Designing a minibinder against a RimJ/RimL family N-acetyltransferase

A leucine on one of the target's helices offers a greasy foothold in a site otherwise rich in arginines and acidic residues. The target is a RimJ/RimL family protein N-acetyltransferase from Actinomycetes, and the binder is a helical protein of 64 residues.

Target sequence: MLTPISPVVAVGAMRTTGQPRLHAGELVLRPWNADDVAVVVEAFRDPAIQLWNLEGELGEDQAARLIGVWQARWRLETGASWAVTEQGVVLGRVGLRTVDLALGIGEVAYWTLPAARRRGVTARAVSELARWALDDLGLHRLELRHSMANVASCRVAGRAGFTAEGVLRSALLHADGWHDMHIHGLVR

Starting binder: MSRYTREAIEDFARAIRNHARYKGIKLSEVTLDEMREKAAVLLAWLLSEEERERLVRFYKEKFK

The predicted pose of the binder on its target:
Amino acid sequence: MLTPISPVVAVGAMRTTGQPRLHAGELVLRPWNADDVAVVVEAFRDPAIQLWNLEGELGEDQAARLIGVWQARWRLETGASWAVTEQGVVLGRVGLRTVDLALGIGEVAYWTLPAARRRGVTARAVSELARWALDDLGLHRLELRHSMANVASCRVAGRAGFTAEGVLRSALLHADGWHDMHIHGLVR
Amino acid sequence: MSRYTREAIEDFARAIRNHARYKGIKLSEVTLDEMREKAAVLLAWLLSEEERERLVRFYKEKFK
Repeated sequence: MLTPISPVVAVGAMRTTGQPRLHAGELVLRPWNADDVAVVVEAFRDPAIQLWNLEGELGEDQAARLIGVWQARWRLETGASWAVTEQGVVLGRVGLRTVDLALGIGEVAYWTLPAARRRGVTARAVSELARWALDDLGLHRLELRHSMANVASCRVAGRAGFTAEGVLRSALLHADGWHDMHIHGLVR
Repeated sequence: MSRYTREAIEDFARAIRNHARYKGIKLSEVTLDEMREKAAVLLAWLLSEEERERLVRFYKEKFK
């Protein structure tokens, strides 16, 4: 009889602890809370965030529910989401849009508010997230997927130490049609 | 079904499996009420109560 493969990360590794604050220089990555509803509404009014994240405008009730989903995913160990802040001001979002503790794999996702773009904020936040996910949580592999048309995401992946692993042709439908998706991996 | 809805349902299924593992119980031992609680938290922003109940009953049967 074959012995099942043990989980890469044991169930409980997240839910028995509070979601940590992470630090990347002057950036603080903190858990989302109810005070963030307005900035989430603002983010989803931005056309680039809408396009790349496949979501239209959110009302306040929807944004509040989404924050609740992000908080619940930590407790349920299926995802982890941080507000990226500088001196208390939210600049964007970074996190693991999926987590599989047993398989030891996570998928990185992020968005950046227009005023915070082109300042290296996203790459620094993703680097610290990756360090925490691989070194502290103990995941084995992180994935990052983005539209080939999203050149900024390609640069973020490179700066955060991800390796390009290929292109999935016509892999995800966006508002303007099907996009080829670039796949990056980071393995510990 | 939208991509968001499909991904949220997959997340719900994973949450149920994580719950069973954490409690040291079989998937068949996760109660309807435990599943309903997780569906409300994860899916109510996308699915009606009726849709969530159908989903919960589908997974309860699947995990039998």

All structures here are computed, and each effect comes from comparing modelled interfaces, not from measurement. Every round makes one or more replacements in the binder and compares the result with the reference, the best design so far.

What does Y4K, near the start of the binder's first helix, do?

Prediction: Computed binding goes up. Tyr4 lies against the target's Leu54 and Glu55 and hydrogen-bonds to the backbone of Asn53. Lys4 trades these contacts for a salt bridge with Glu55, suggesting that this acidic loop residue is better served by a positive charge than by a ring. The binder's Asn18 also gains contact with target Val11. This variant becomes the reference.

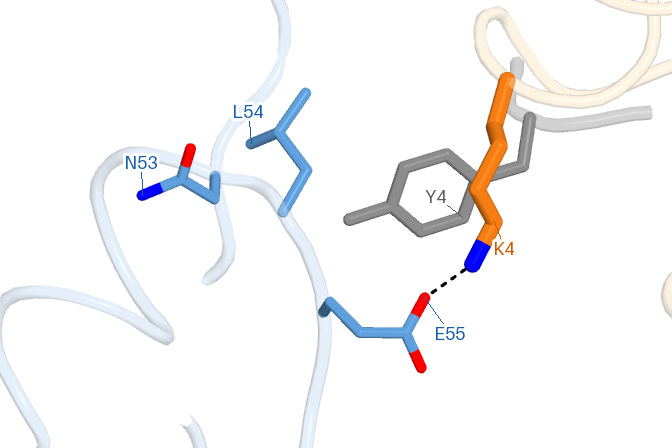
Y4K beside target Asn53, Leu54 and Glu55, with the old side chain gray, the new one orange and target residues blue. Here and below, any dashes link polar atoms that lie close in one sampled model; some don't hold up in repeat predictions, and the text doesn't count them.

How does W45I, in the loop after the binder's second helix, fare?

Prediction: It is computed to be strongly unfavorable, and no reliable bound arrangement emerges. Trp45 rests on Arg65, Leu66 and Val69 of a target helix. Isoleucine is also hydrophobic, but probably too small to cover that stretch. Trp45 stays.

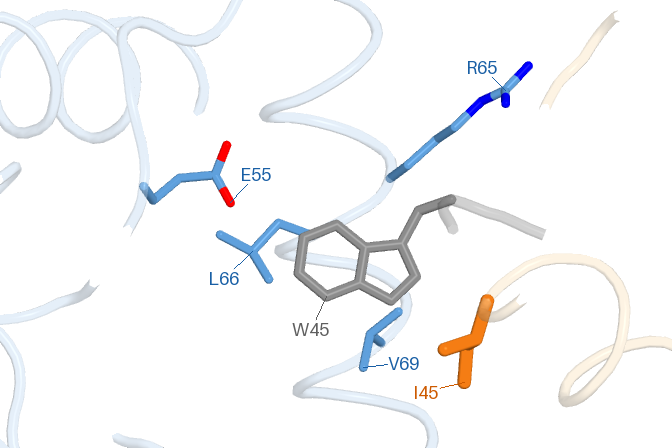
W45I, overlaid on the reference pose, with target Arg65, Leu66 and Val69.

What happens when A13E and R21A are made together in the first helix?

Prediction: The pair is predicted to diminish binding sharply, and the binder's placement becomes uncertain. In the reference, Ala13 has no lasting contact with the target, while Arg21 leans on target Val11. Together the replacements make the helix more negative, but this round cannot say which one matters. Neither is kept.

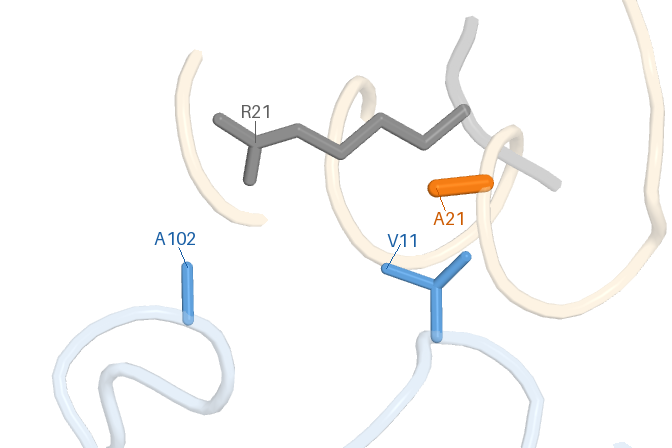
R21A, overlaid on the reference pose, with target Val11 and Ala102.

What about N18L in the first helix with L42I in the second?

Prediction: Computed binding goes down steeply, with no dependable model of the complex. Asn18 touches target Val11 and hydrogen-bonds to the backbone of Leu76 and Glu77, bonds that a leucine side chain cannot make. Leu42 also sits against target Leu76, where isoleucine's earlier branching may fit less well. Either could be responsible, and the reference stands.

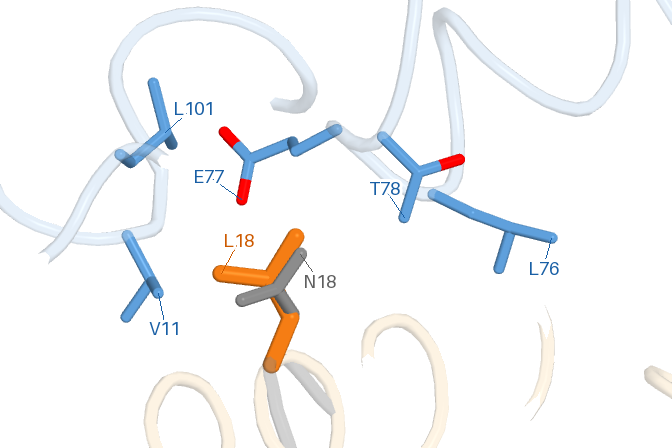
N18L, overlaid on the reference pose, with target Val11, Leu76 and Glu77.

How do Y22W in the first helix and V41A in the second change things?

Prediction: Together they are predicted to boost binding. Trp22 covers the same target residues as Tyr22, namely Val11, Gly12, Arg15 and Thr16, perhaps more fully with its larger ring system. Val41 presses on target Ala72, whereas Ala41 only grazes Val69, Ala72 and Arg75. The credit cannot be divided, and both replacements join Lys4 in the new reference.

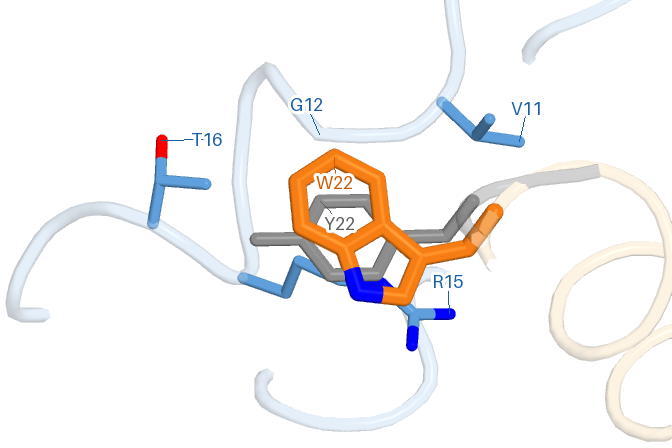
Y22W with target Val11, Gly12, Arg15 and Thr16.

What follows from combining H19L, in the first helix, with W45I?

Prediction: The combination is computed to be highly unfavorable, leaving the binder without a clear position. His19 just brushes target Arg15. Losing the Trp45 ring from the target helix could account for the result by itself, so little is learned about Leu19. The variant is set aside.

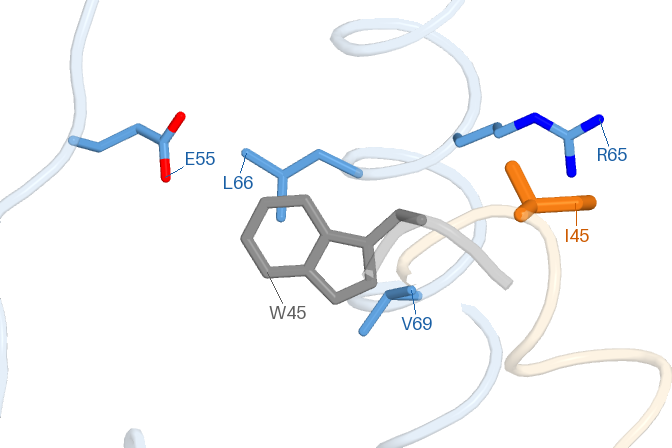
W45I, overlaid on the reference pose, near target Arg65, Leu66 and Val69.

And if W45I is paired with T5V, early in the first helix?

Prediction: Computed binding goes down a long way, and the docking is again unreliable. Thr5 makes no consistent target contact, so the likelier cause is the lost tryptophan cover over target Arg65, Leu66 and Val69. The reference is unchanged.

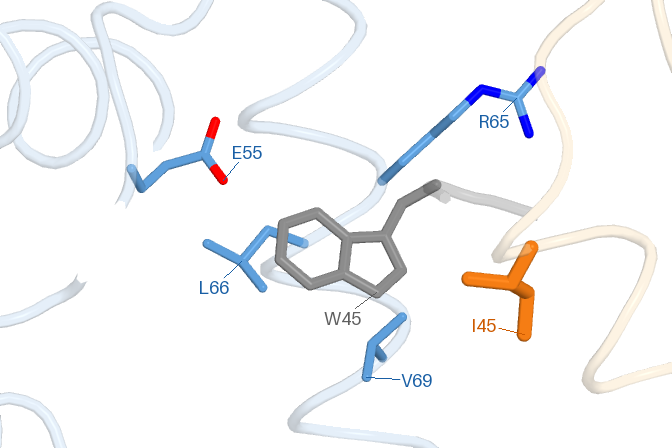
W45I, overlaid on the reference pose, beside target Glu55, Arg65, Leu66 and Val69.

What do R3E and H19L, both in the first helix, do together?

Prediction: They are predicted to diminish binding greatly, and no trustworthy complex results. Arg3 lies against target Leu172, close to the like charges of Arg97 and Arg145. Glutamate might seem a natural partner for those arginines, but it is shorter and may lose the leucine contact. Since His19, next to target Arg15, changes too, the charge reversal cannot be judged alone. Both are dropped.

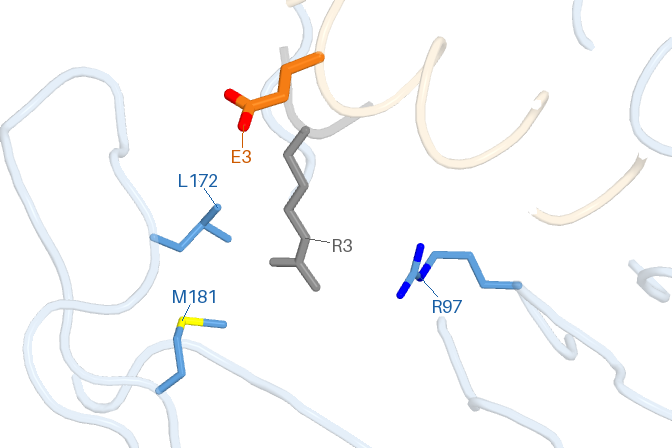
R3E, overlaid on the reference pose, with target Arg97, Leu172 and Met181.

What is the effect of A15R, midway along the first helix?

Prediction: It is computed to be very unfavorable, with the binder no longer settling convincingly. Ala15 fits against target Leu76. A long, charged side chain probably has no room there, and it would bring positive charge near target Arg73. Ala15 is retained.

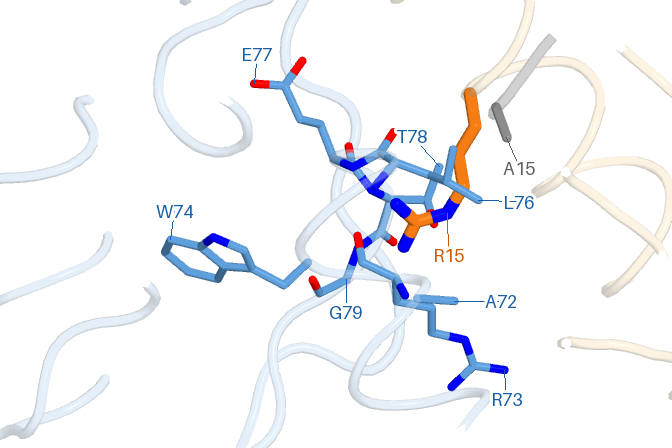
A15R, overlaid on the reference pose, with target Ala72, Arg73, Leu76 and Thr78.

How does the binder respond to R3K with H19R?

Prediction: Computed binding goes down markedly, and the bound arrangement is in doubt. Lys3 keeps the charge of Arg3 but may meet target Leu172 differently. Arg19 puts a longer, positive side chain where histidine skims target Arg15, inviting repulsion. The two effects cannot be separated, and neither replacement goes forward.

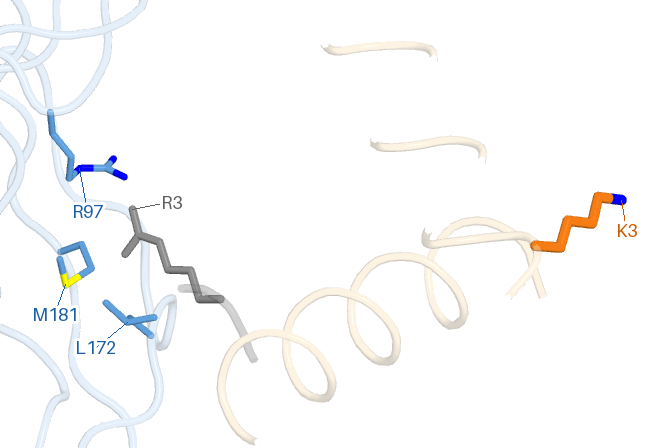
R3K, overlaid on the reference pose, with target Arg97, Leu172 and Met181.

What does R21A do on its own?

Prediction: Computed binding is about level. Ala21 still touches target Val11, so the contact seems not to need arginine's length or charge. This points toward A13E in the earlier pairing, although that round used a different reference and the contacts offer no explanation. Arg21 remains.

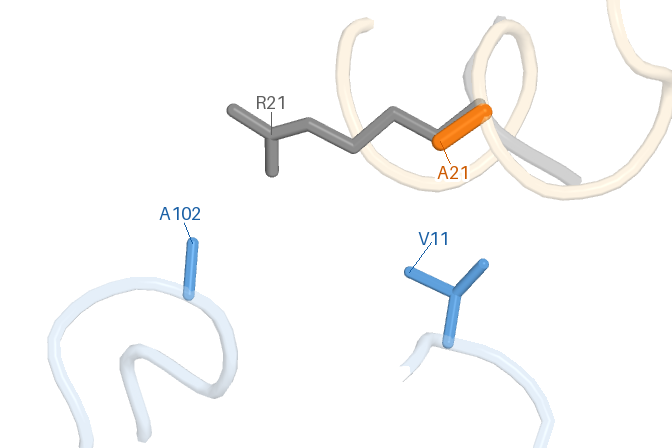
R21A with target Val11 and Ala102.

What if R21A is combined with W45I?

Prediction: The pair is predicted to diminish binding substantially. Ala21 keeps its contact with target Val11, but Ile45 reaches only Val69, leaving Arg65 and Leu66 uncovered. The binder's Arg3 also no longer sits near target Arg145. With R21A neutral alone, the loss most likely comes from removing the tryptophan. The reference holds.

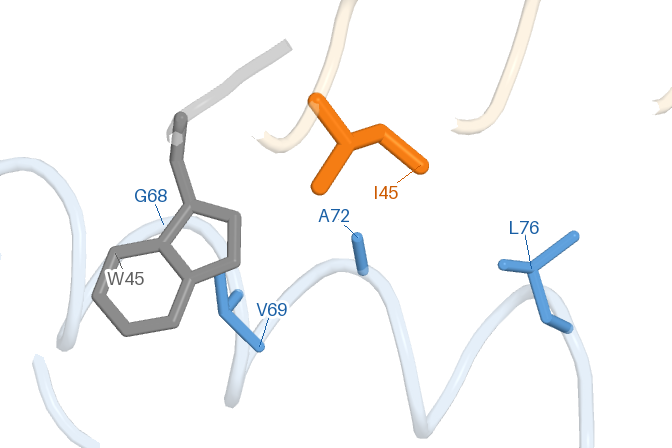
W45I, with the old binder laid onto the new pose, near target Val69, Ala72 and Leu76.

How does H19L fare alongside Y59F, in the third helix?

Prediction: These replacements are computed to be strongly unfavorable, and the binder's position is unresolved. His19 meets target Arg15 only lightly and Tyr59 has no regular target contact, so the contacts do not explain the loss. Every variant with Leu19 so far does poorly, but each carries another replacement. Neither is adopted.

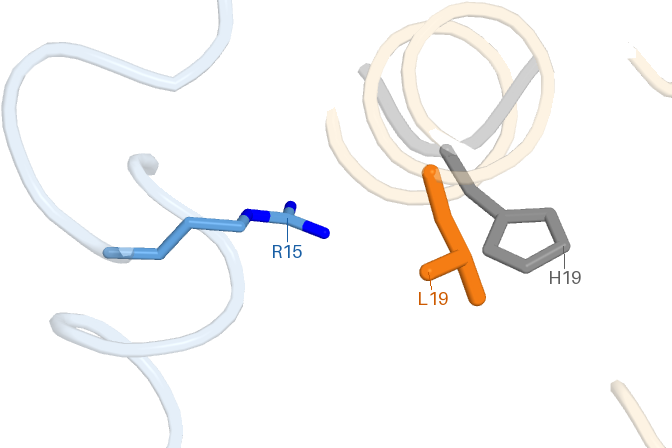
H19L with target Arg15.

What comes of R14F in the first helix with A44E in the loop after the second?

Prediction: Computed binding goes down heavily, without a credible docked structure. Arg14 lies along target Thr98 and Asp100 and hydrogen-bonds to the backbone of Val99. Phenylalanine can neither make that bond nor complement the aspartate's charge. Ala44 has no persistent target contact in the reference, though a glutamate there may share the blame. Both are discarded.

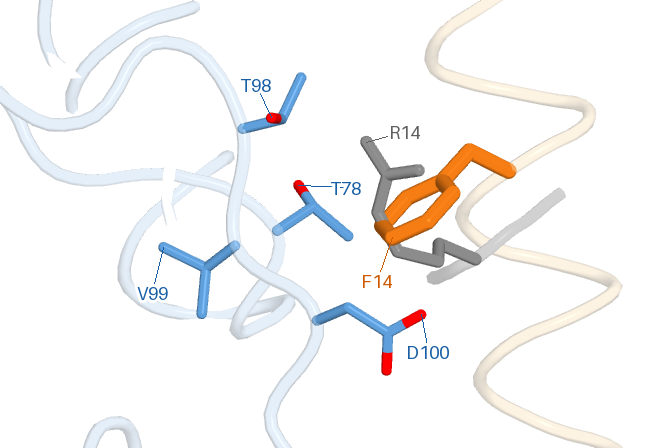
R14F with target Thr78, Thr98, Val99 and Asp100.

What does R57Y, in the third helix, do?

Prediction: Computed binding is essentially unchanged. Neither Arg57 nor Tyr57 holds a contact with the target, which probably explains the indifference. The reference keeps Arg57.

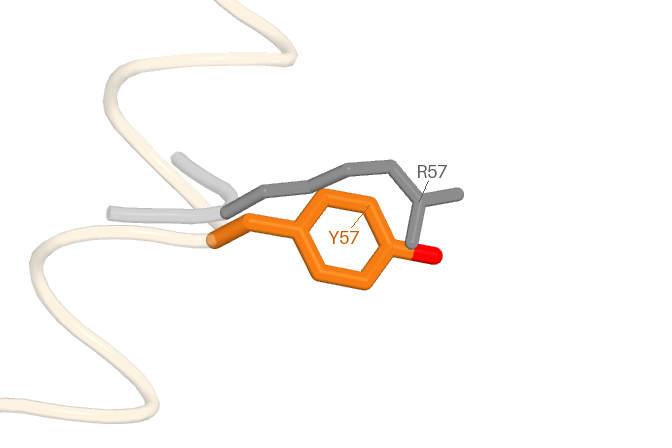
R57Y, with no target residue close enough to be drawn.

What happens with T5V and R21A together?

Prediction: The pair is computed to be roughly neutral. Val5, like Thr5, stays clear of steady target contact, and Ala21 still meets target Val11. The binder's Arg3 is again no longer near target Arg145, so that shift alone seems unimportant. Neither replacement is carried forward.

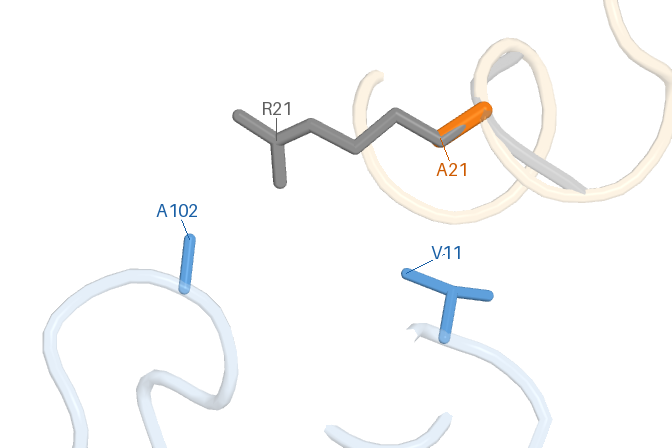
R21A beside target Val11 and Ala102.

The best design overall carries Y4K, Y22W and V41A. It is predicted to bind far better than the starting binder, and its interface is modelled with confidence.

Final binder: MSRKTREAIEDFARAIRNHARWKGIKLSEVTLDEMREKAAALLAWLLSEEERERLVRFYKEKFK

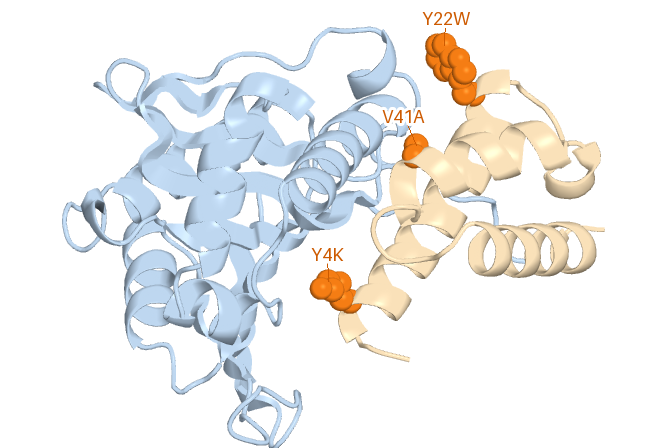
The whole final complex, with the target pale blue, the binder pale orange and side chains that differ from the start as orange spheres.

The predictions favor a binder with a broad aromatic side chain at position 45, spanning target Arg65, Leu66 and Val69, a small one at 15 against target Leu76, and a positive one at 4 facing target Glu55. They also favor Trp22, over target Val11, Gly12, Arg15 and Thr16, in combination with a small Ala41.

The favored design keeps Lys38 and Leu42 around target Leu76, hydrogen bonds from Arg14 and Asn18 to the target backbone, and salt bridges from Glu7 and Asp11 to target Arg97 and Arg73, though none of these is tested alone. Binder positions 5, 21 and 57 tolerate the replacements tried. The predictions argue most clearly against shrinking Trp45 to isoleucine or putting a bulky, charged residue at 15, and they suggest caution at 3, 13, 14, 18, 19, 42, 44 and 59, where the evidence comes only from paired replacements.